# Mutations in a minibinder against a group I intron-associated endonuclease

The surface covered by this 90-residue minibinder combines the face of an N-terminal helix, an exposed strand edge and a partly hydrophobic stretch near the C-terminus. It belongs to a group I intron-associated PD-(D/E)XK endonuclease from Caldifermentibacillus hisashii. All structures and binding outcomes here were computed, not measured.

Target sequence: MANEAITKGRHAELIAITALLANGWTVMEPTAPDVYDLGITRPGSTEFRRVQVKMARLRHKDGTDWVVVNGTRNNGEYYGTDEIDYFIGVHDGVAYMFKNRGLSEYWCKPSELDERWTRLDASITNLSEAI

Starting binder: MRSRGFKRFRLDESDRKILRALAQFLKENLNLPDPAAAFLAVSAFIEPGFNKEKLKEIVKNHKKLSEKIKSEEDVEKAYKLIQEFLKKNQ

The two are predicted to dock like this:
């Protein structure tokens, strides 16, 4: 058993944390299991936002590809809008943030990702300059 | 009520300087695309108990890193570059 190994879920979280930090967020991880993976705030703000990070899946439907983020827990229950504020879907190494609407799945064509979801660019420049 | 039981990641000016330098160093020495270098630098900086096995798993699950860090020898080189850099800049 690989103690302290990086799971695929943790990998997605690291991509999300990198992207959030590069875009000026303060990021908090609960030390005990919670309904959200990350808490985020802006410096100087009282707003605390709860985030669930998901590895997106590529699905083919009706002759086209879709990026799909699952909005449910392992037991099939939805994440309530009173429990988490945002999802970050990780697709092809890129973090996309969007509001939780209480849906079981969120579907977006790859060509529409930047239009419909918020892309969080993670570049060396963004890391060094903060927003 | 106090927030407790959190690990906080907030980049102050010192952290940003270190991460920029580490990311640029990794980009140049491992011939990485910019976002991949940034990701590797941040992961190495924040992941508790970052070691060679964690590096291997990060690389395996990241397309751009796995294209440049292929062999066990590549992983060893990358890990030593990271460790030496962080040791110097603590």
């Amino acid at each position: 058993m690989a103690n302290e190994a990086i799971t695929k879920g943790r990998h997605a979280e690291l991509i999300a944390i990198t992207a959030l930090l590069a875009n000026g967020w303060t990021v908090m991880e609960p030390t005990a299991p919670d309904v959200y993976d990350l808490g985020i705030t802006r410096p100087g703000s009282t707003e605390f936002r709860r985030v669930q990070v998901k590895m997106a899946r590529l699905r083919h439907k009706d002759g086209t590809d879709w990026v799909v983020v699952n909005g449910t827990r392992n037991n099939g229950e939805y994440y309530g809008t009173d429990e988490i504020d945002y999802f970050i879907g990780v697709h092809d190494g890129v973090a996309y943030m969007f509001k939780n609407r209480g849906l079981s799945e969120y579907w977006c064509k790859p060509s529409e990702l930047d239009e419909r979801w918020t892309r969080l660019d993670a570049s060396i420049t963004n890391l060094s300059e903060a927003i | 009520m106090r927030s407790r039981g959190f690990k906080r990641f907030r980049l102050d000016e010192s952290d940003r300087k270190i991460l920029r330098a580490l990311a640029q160093f990794l980009k140049e020495n491992l011939n990485l695309p910019d976002p991949a270098a940034a990701f590797l630098a941040v992961s190495a900086f924040i992941e508790p108990g970052f070691n060679k096995e964690k590096l291997k798993e990060i690389v395996k699950n990241h397309k751009k890193l796995s294209e440049k860090i292929k062999s066990e020898e590549d992983v060893e080189k990358a890990y030593k570059l990271i460790q030496e850099f962080l040791k110097k800049n603590q």

Each variant was made from the working design, the best so far, and compared with it. Mutated residues are always the binder's.

1. Phe39→Ala changed a residue in the binder's second helix that packed against target His11, Leu14 and Ile15. The predicted effect on binding was strongly unfavorable. Alanine only grazed target Thr18, probably because a methyl group could not cover the helical face as the ring had.

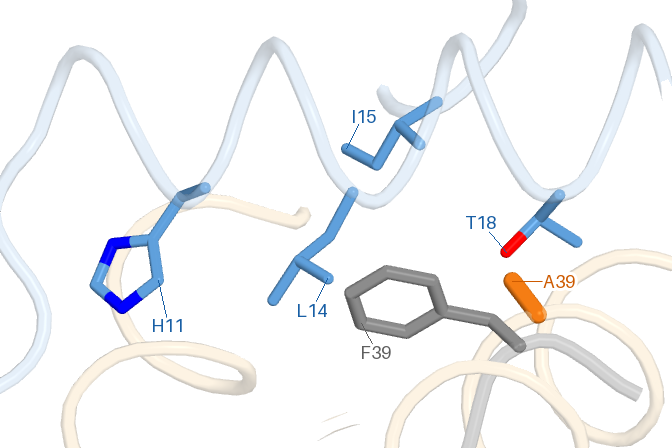
Phe39→Ala with target His11, Leu14, Ile15 and Thr18; close-ups show the old side chain gray, the new one orange and target residues blue. Only one of the repeated predictions is pictured each time, with dashes for its possible hydrogen bonds; the text counts only contacts that most of the models share.

2. Asp34→Leu replaced a second-helix residue that lay against target Ser123 and Ile124 and hydrogen-bonded to the Ile124 backbone. The variant was predicted to bind worse. Leucine still touched Ile124 but lost the bond, and binder Ala23 and Lys27 left Ile124 too, suggesting that the carboxylate had helped seat this region.

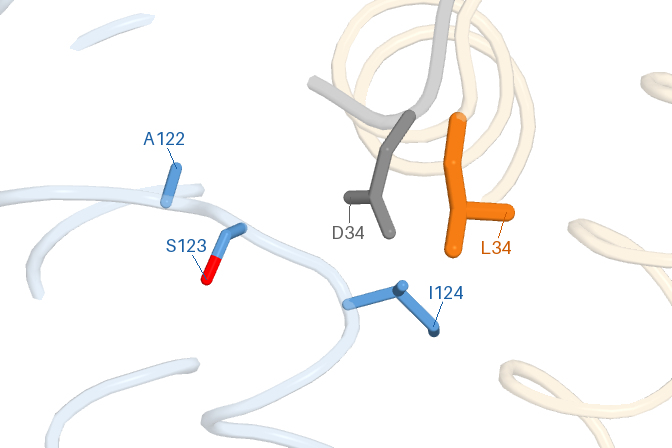
Asp34→Leu with target Ala122, Ser123 and Ile124.

3. Val42→Ser altered a second-helix contact with target Thr18 and Leu127. In this binder, it reduced predicted binding. Serine hydrogen-bonded to Thr18 but lost Leu127, apparently a poor exchange for nonpolar packing.

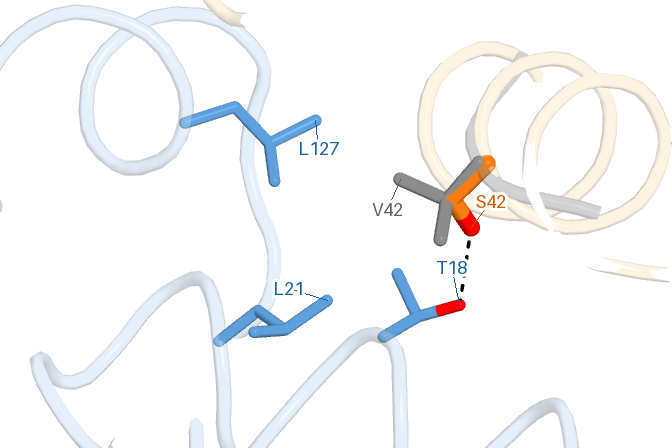
Val42→Ser with target Thr18, Leu21 and Leu127.

4. Ala23→Phe enlarged a first-helix residue resting on target Ile124. Its computed effect was strongly unfavorable. The ring still met Ile124, but distant contacts with target Glu29 and His11 disappeared, so the bulk may have shifted the whole binder.

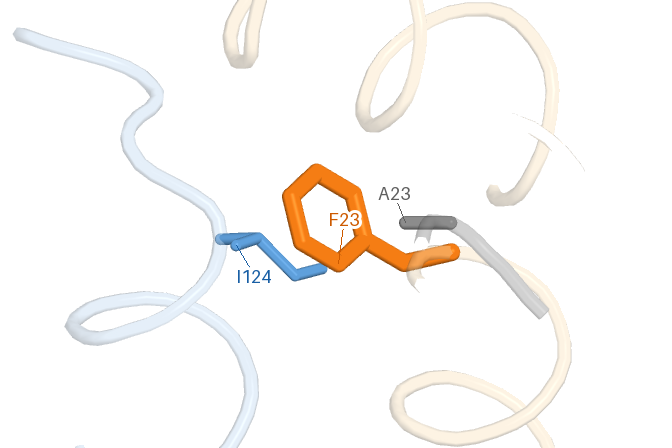
Ala23→Phe with target Ile124.

5. Arg16→His changed a first-helix residue lying along target Leu127, Ser128 and Ala130. The variant was predicted to bind much as before. Histidine touched target Glu129 instead, suggesting that arginine's particular contacts were dispensable here.

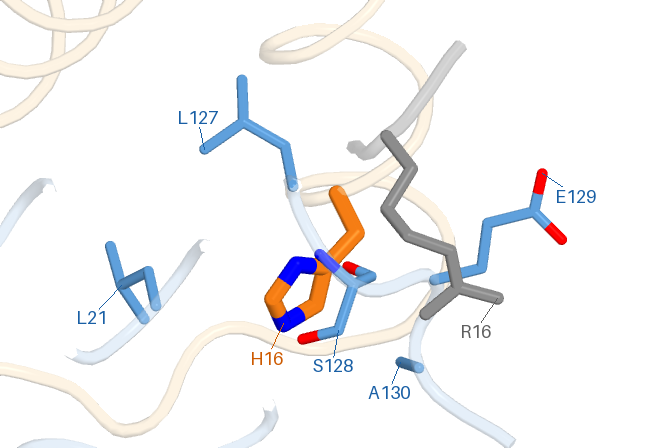
Arg16→His with target Leu127, Ser128, Glu129 and Ala130.

6. Glu47→Tyr replaced a loop residue that touched target Ile6 and formed a salt bridge with target Arg10. The mutation weakened predicted binding. Tyrosine settled on target Leu14, while binder Phe39 lost Leu14 and His11. Both the missing charge pair and competition between the rings could have contributed.

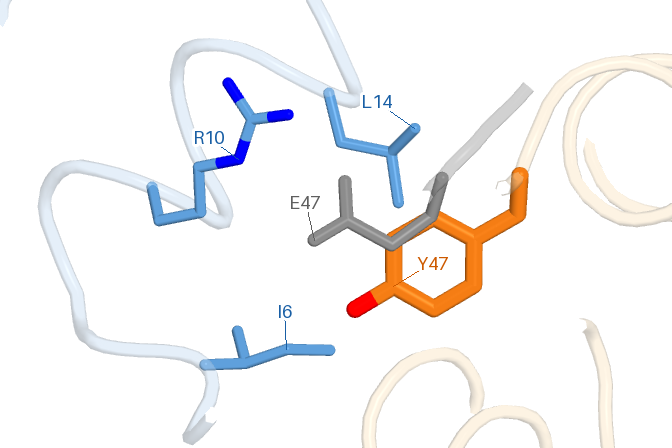
Glu47→Tyr with target Ile6, Arg10 and Leu14.

7. Arg10→Asp + Pro35→Leu + Ser43→Thr changed a loop residue on target Thr26 and second-helix residues that brushed target Ala122 and Leu14, respectively. The predicted effect was strongly unfavorable. Asp10 kept Thr26, Leu35 packed on Ala122 and Thr43 still brushed Leu14, so the contacts offered little explanation and singled out no mutation.

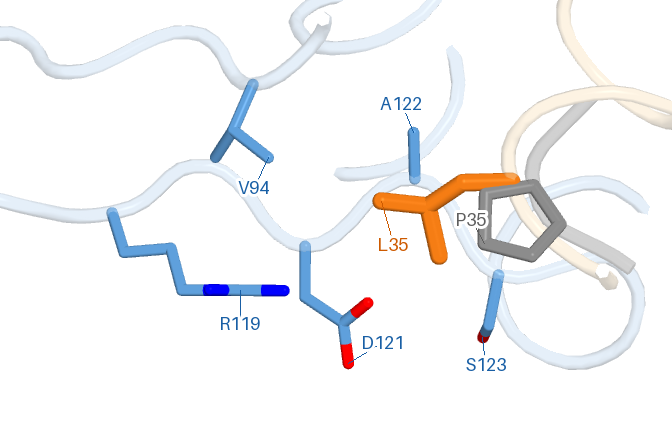
Pro35→Leu with target Asp121, Ala122 and Ser123.

8. Arg16→Lys + Asp34→Val + Phe39→Tyr altered contacts with the target's Leu127 region, Ile124 backbone and His11 helix, respectively. The variant was predicted to bind far worse. Lys16 moved to target Leu21 and Trp25, Val34 lost the backbone bond, and Tyr39 hydrogen-bonded to His11. Binder Gly5 also lost its bonds to target Thr31, suggesting a shifted pose that could not be assigned to any one mutation.

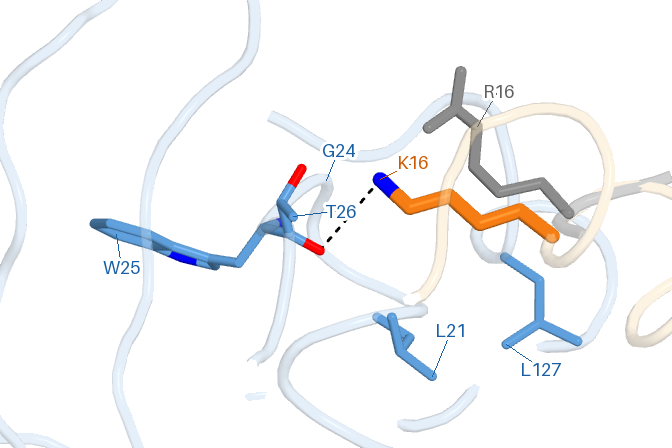
Arg16→Lys with target Leu21, Trp25 and Leu127, the old binder laid onto the new pose.

9. Phe9→Met + Ala38→Glu + Ile58→Leu changed a strand residue on target Ile17, Leu21, Val27 and Glu29, a second-helix residue skirting the Ile124 region, and a third-helix residue on target Ile6. Together they reduced predicted binding. Met9 lost Leu21 and Leu58 only grazed Ile6. Glu38 hydrogen-bonded to target Ser123 and Ile124, but the binder's first helix lost contacts nearby, and the combined loss of packing may have outweighed those bonds.

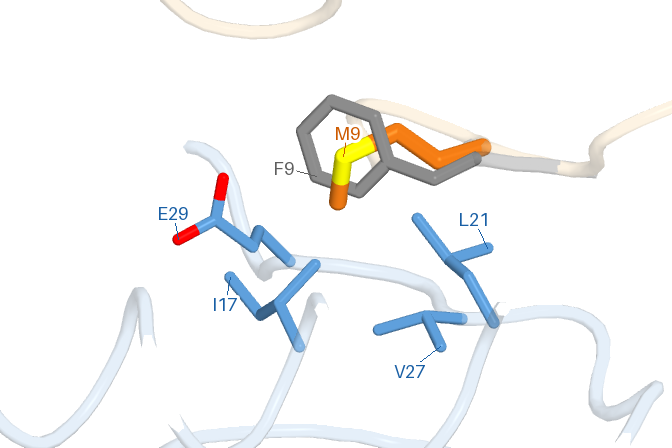
Phe9→Met with target Ile17, Leu21, Val27 and Glu29.

10. Gln24→Lys + Asp34→Leu + Ala38→Gly changed residues around target Ile124, where Asp34 bonded to the backbone and the others made glancing contact. The computed effect was unfavorable. None of the new residues held Ile124, and binder Ala23 and Lys27 let go as they had with Asp34→Leu alone, which may account for the result.

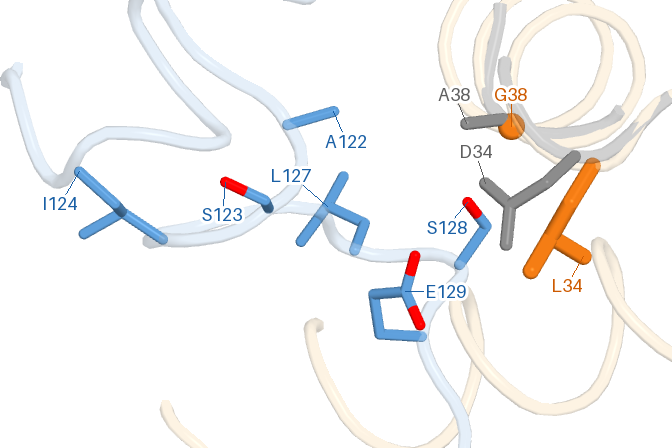
Asp34→Leu + Ala38→Gly with target Ser123, Ile124, Leu127 and Ser128.

11. Arg10→Tyr replaced the loop residue resting on target Thr26. The variant was predicted to bind about equally well. Tyrosine made no lasting target contact, so the Thr26 contact probably contributed little.

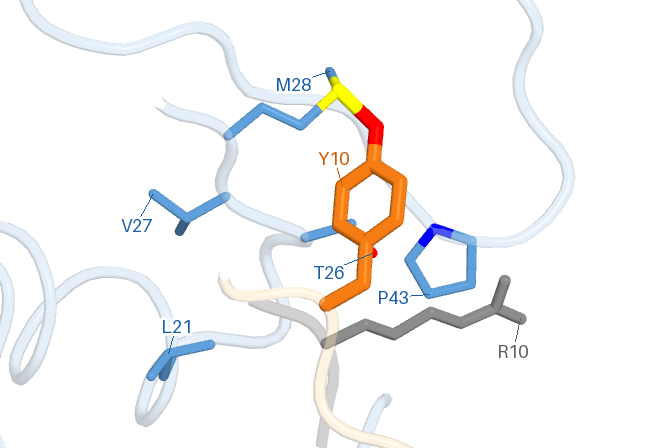
Arg10→Tyr with target Thr26, Val27 and Met28.

12. Arg20→Ala shortened a first-helix residue touching target Ser128. In this binder, it boosted predicted binding. Alanine packed on both Leu127 and Ser128, and binder Arg16 gained a hydrogen bond to the target's Ala130 backbone, perhaps because the helix could sit closer. This became the working design.

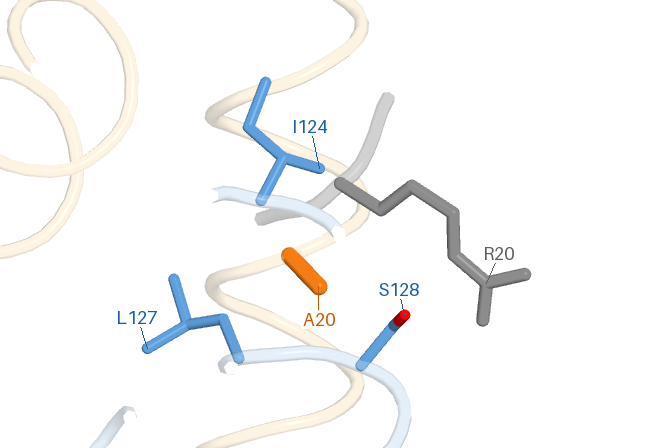
Arg20→Ala with target Ile124, Leu127 and Ser128.

13. Arg10→Glu reversed the charge of a loop residue now touching target Thr26 and Met28. The predicted effect was strongly unfavorable. Glutamate made no stable contact, but neither had the tolerated tyrosine. Since the Asp10 combination also fared badly, negative charge may have been the problem, although the contacts did not show why.

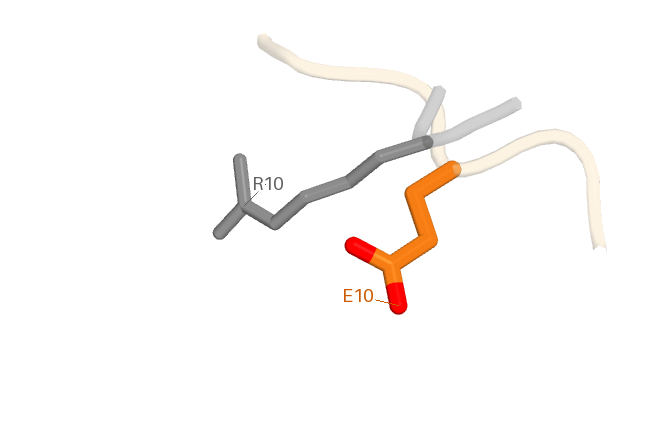
Arg10→Glu, the old binder laid onto the new pose, with no target residue near enough to draw.

14. Arg2→Glu + Asp34→Glu + Ile46→Val changed residues that respectively formed a salt bridge with the target's own Asp34, bonded to its Ile124 backbone and packed on its Leu14 and Ile17. The variant was predicted to bind much as before. Glu2 lost the bridge and Val46 barely reached the target, but Glu34 kept the backbone bond, consistent with either carboxylate serving there.

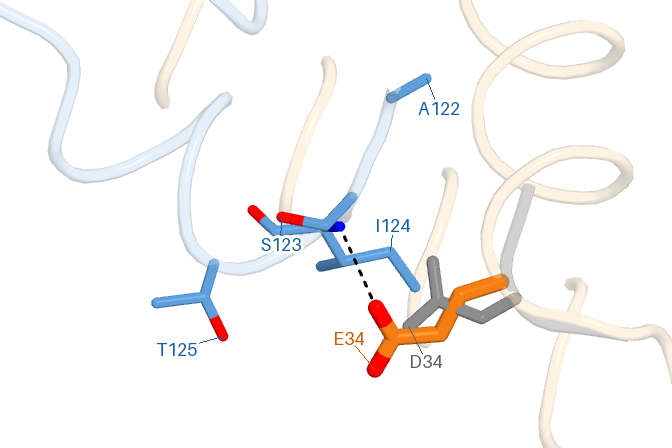
Asp34→Glu with target Ala122, Ser123, Ile124 and Thr125.

15. Leu19→Asn replaced a first-helix residue packed on target Leu127. It sharply reduced predicted binding. No reliable pose emerged; a polar amide may have disrupted hydrophobic packing at the interface or within the binder.

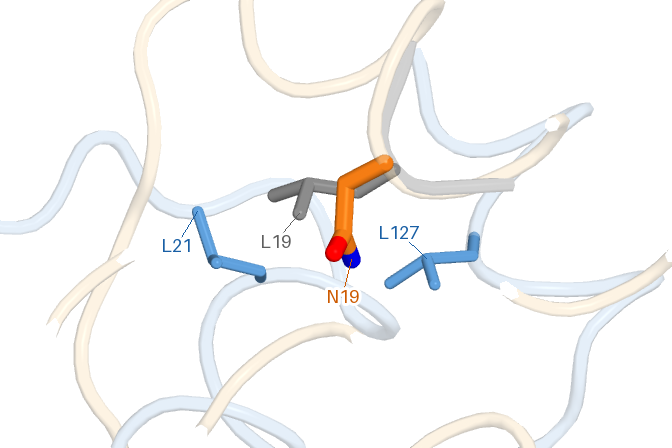
Leu19→Asn with target Leu21 and Leu127, laid onto the earlier design's pose.

16. Phe6→Tyr + Lys7→Arg + Ile46→Val changed a strand residue on target Met28 and Phe48, its neighbor brushing target Met28 through Thr31, and the second-helix contact with target Leu14 and Ile17. The computed effect was favorable. Tyr6 kept Met28 and Val46 kept Ile17. Arg7 formed a backbone hydrogen bond and a salt bridge with target Glu29, despite lying near the like-charged target Arg10. Firmer strand pairing was a plausible cause, though no mutation was tested alone. All three entered the working design.

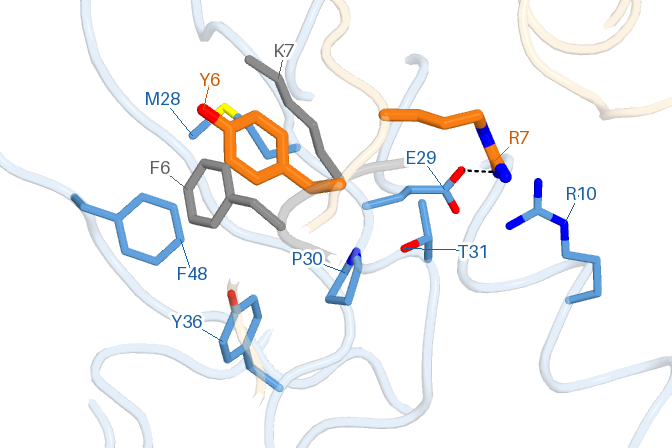
Phe6→Tyr + Lys7→Arg with target Arg10, Met28, Glu29 and Phe48.

17. Leu19→Asn was applied to this new background, where the leucine still packed on target Leu127. The variant was predicted to bind far worse. Again the pose was unresolved, supporting a need for nonpolar packing here.

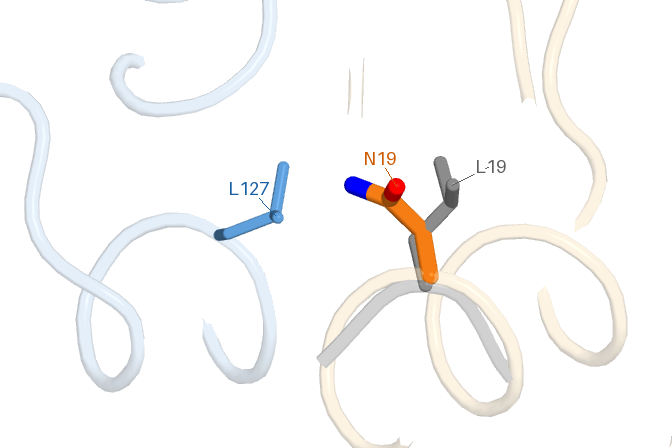
Leu19→Asn with target Leu127, laid onto the earlier design's pose.

18. Ala38→Thr enlarged the second-helix residue that skirted target Thr18, Ala122 through Ile124, and Leu127. It left predicted binding essentially unchanged. Threonine hydrogen-bonded to the Ala122 and Ile124 backbones and packed on Leu127, but the cost of burying its hydroxyl may have offset those gains. It was not retained.

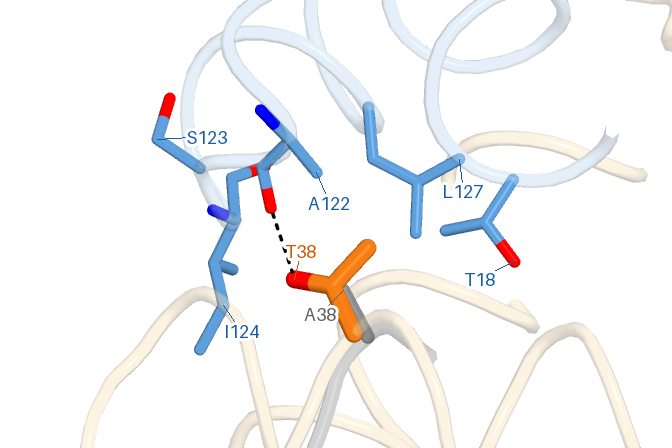
Ala38→Thr with target Thr18, Ala122, Ile124 and Leu127.

19. Tyr6→Arg replaced the strand's aromatic contact with target Met28. The predicted effect was strongly unfavorable. No dependable pose was found, possibly because a flexible, charged side chain could not cover the methionine as either ring had.

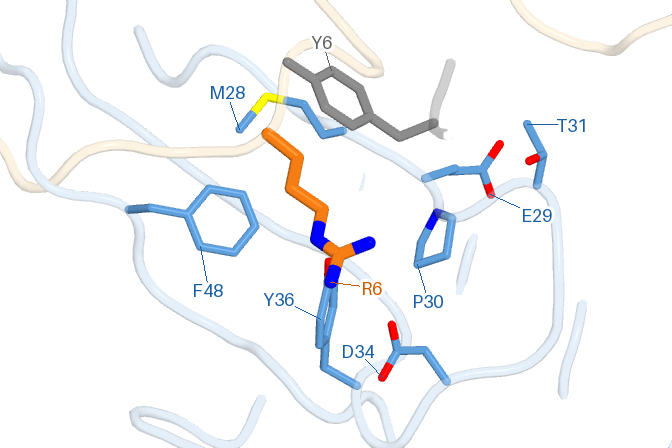
Tyr6→Arg with target Met28, Glu29, Tyr36 and Phe48, laid onto the earlier design's pose.

The best design was variant 16, carrying Phe6→Tyr + Lys7→Arg + Arg20→Ala + Ile46→Val. Its interface was modelled with confidence, and it was predicted to bind better than the starting binder.

Final binder: MRSRGYRRFRLDESDRKILAALAQFLKENLNLPDPAAAFLAVSAFVEPGFNKEKLKEIVKNHKKLSEKIKSEEDVEKAYKLIQEFLKKNQ

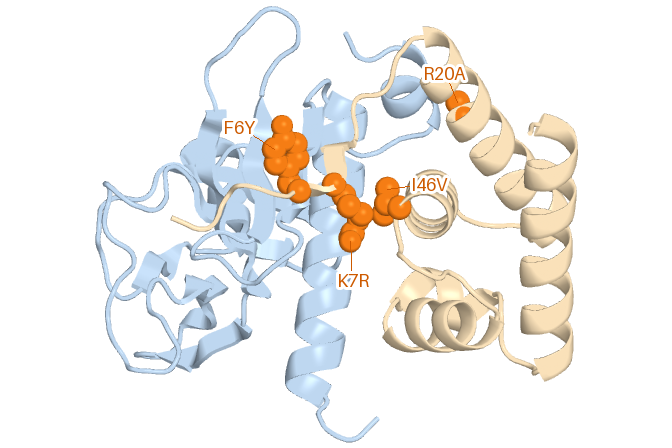
The final complex, with the target pale blue, the binder pale orange and side chains differing from the start as orange spheres.

Along the target's strand edge, the predictions favored backbone pairing with Val27, Glu29 and Thr31, and an aromatic residue at binder position 6 over Met28. Binder Phe9 on Leu21 and Arg7 beside Glu29 also fitted, though neither was tested alone. On the target's helix, they favored Phe39 covering His11, Leu14 and Ile15, and Glu47 pairing with target Arg10. Around target Ile124 and Leu127, they favored nonpolar binder residues at 19 and 42, small ones at 20 and 23, and a carboxylate at 34 to engage the backbone. They argued against acidic residues at binder position 10, bulk at 23, and trading hydrophobic packing for an extra hydrogen bond.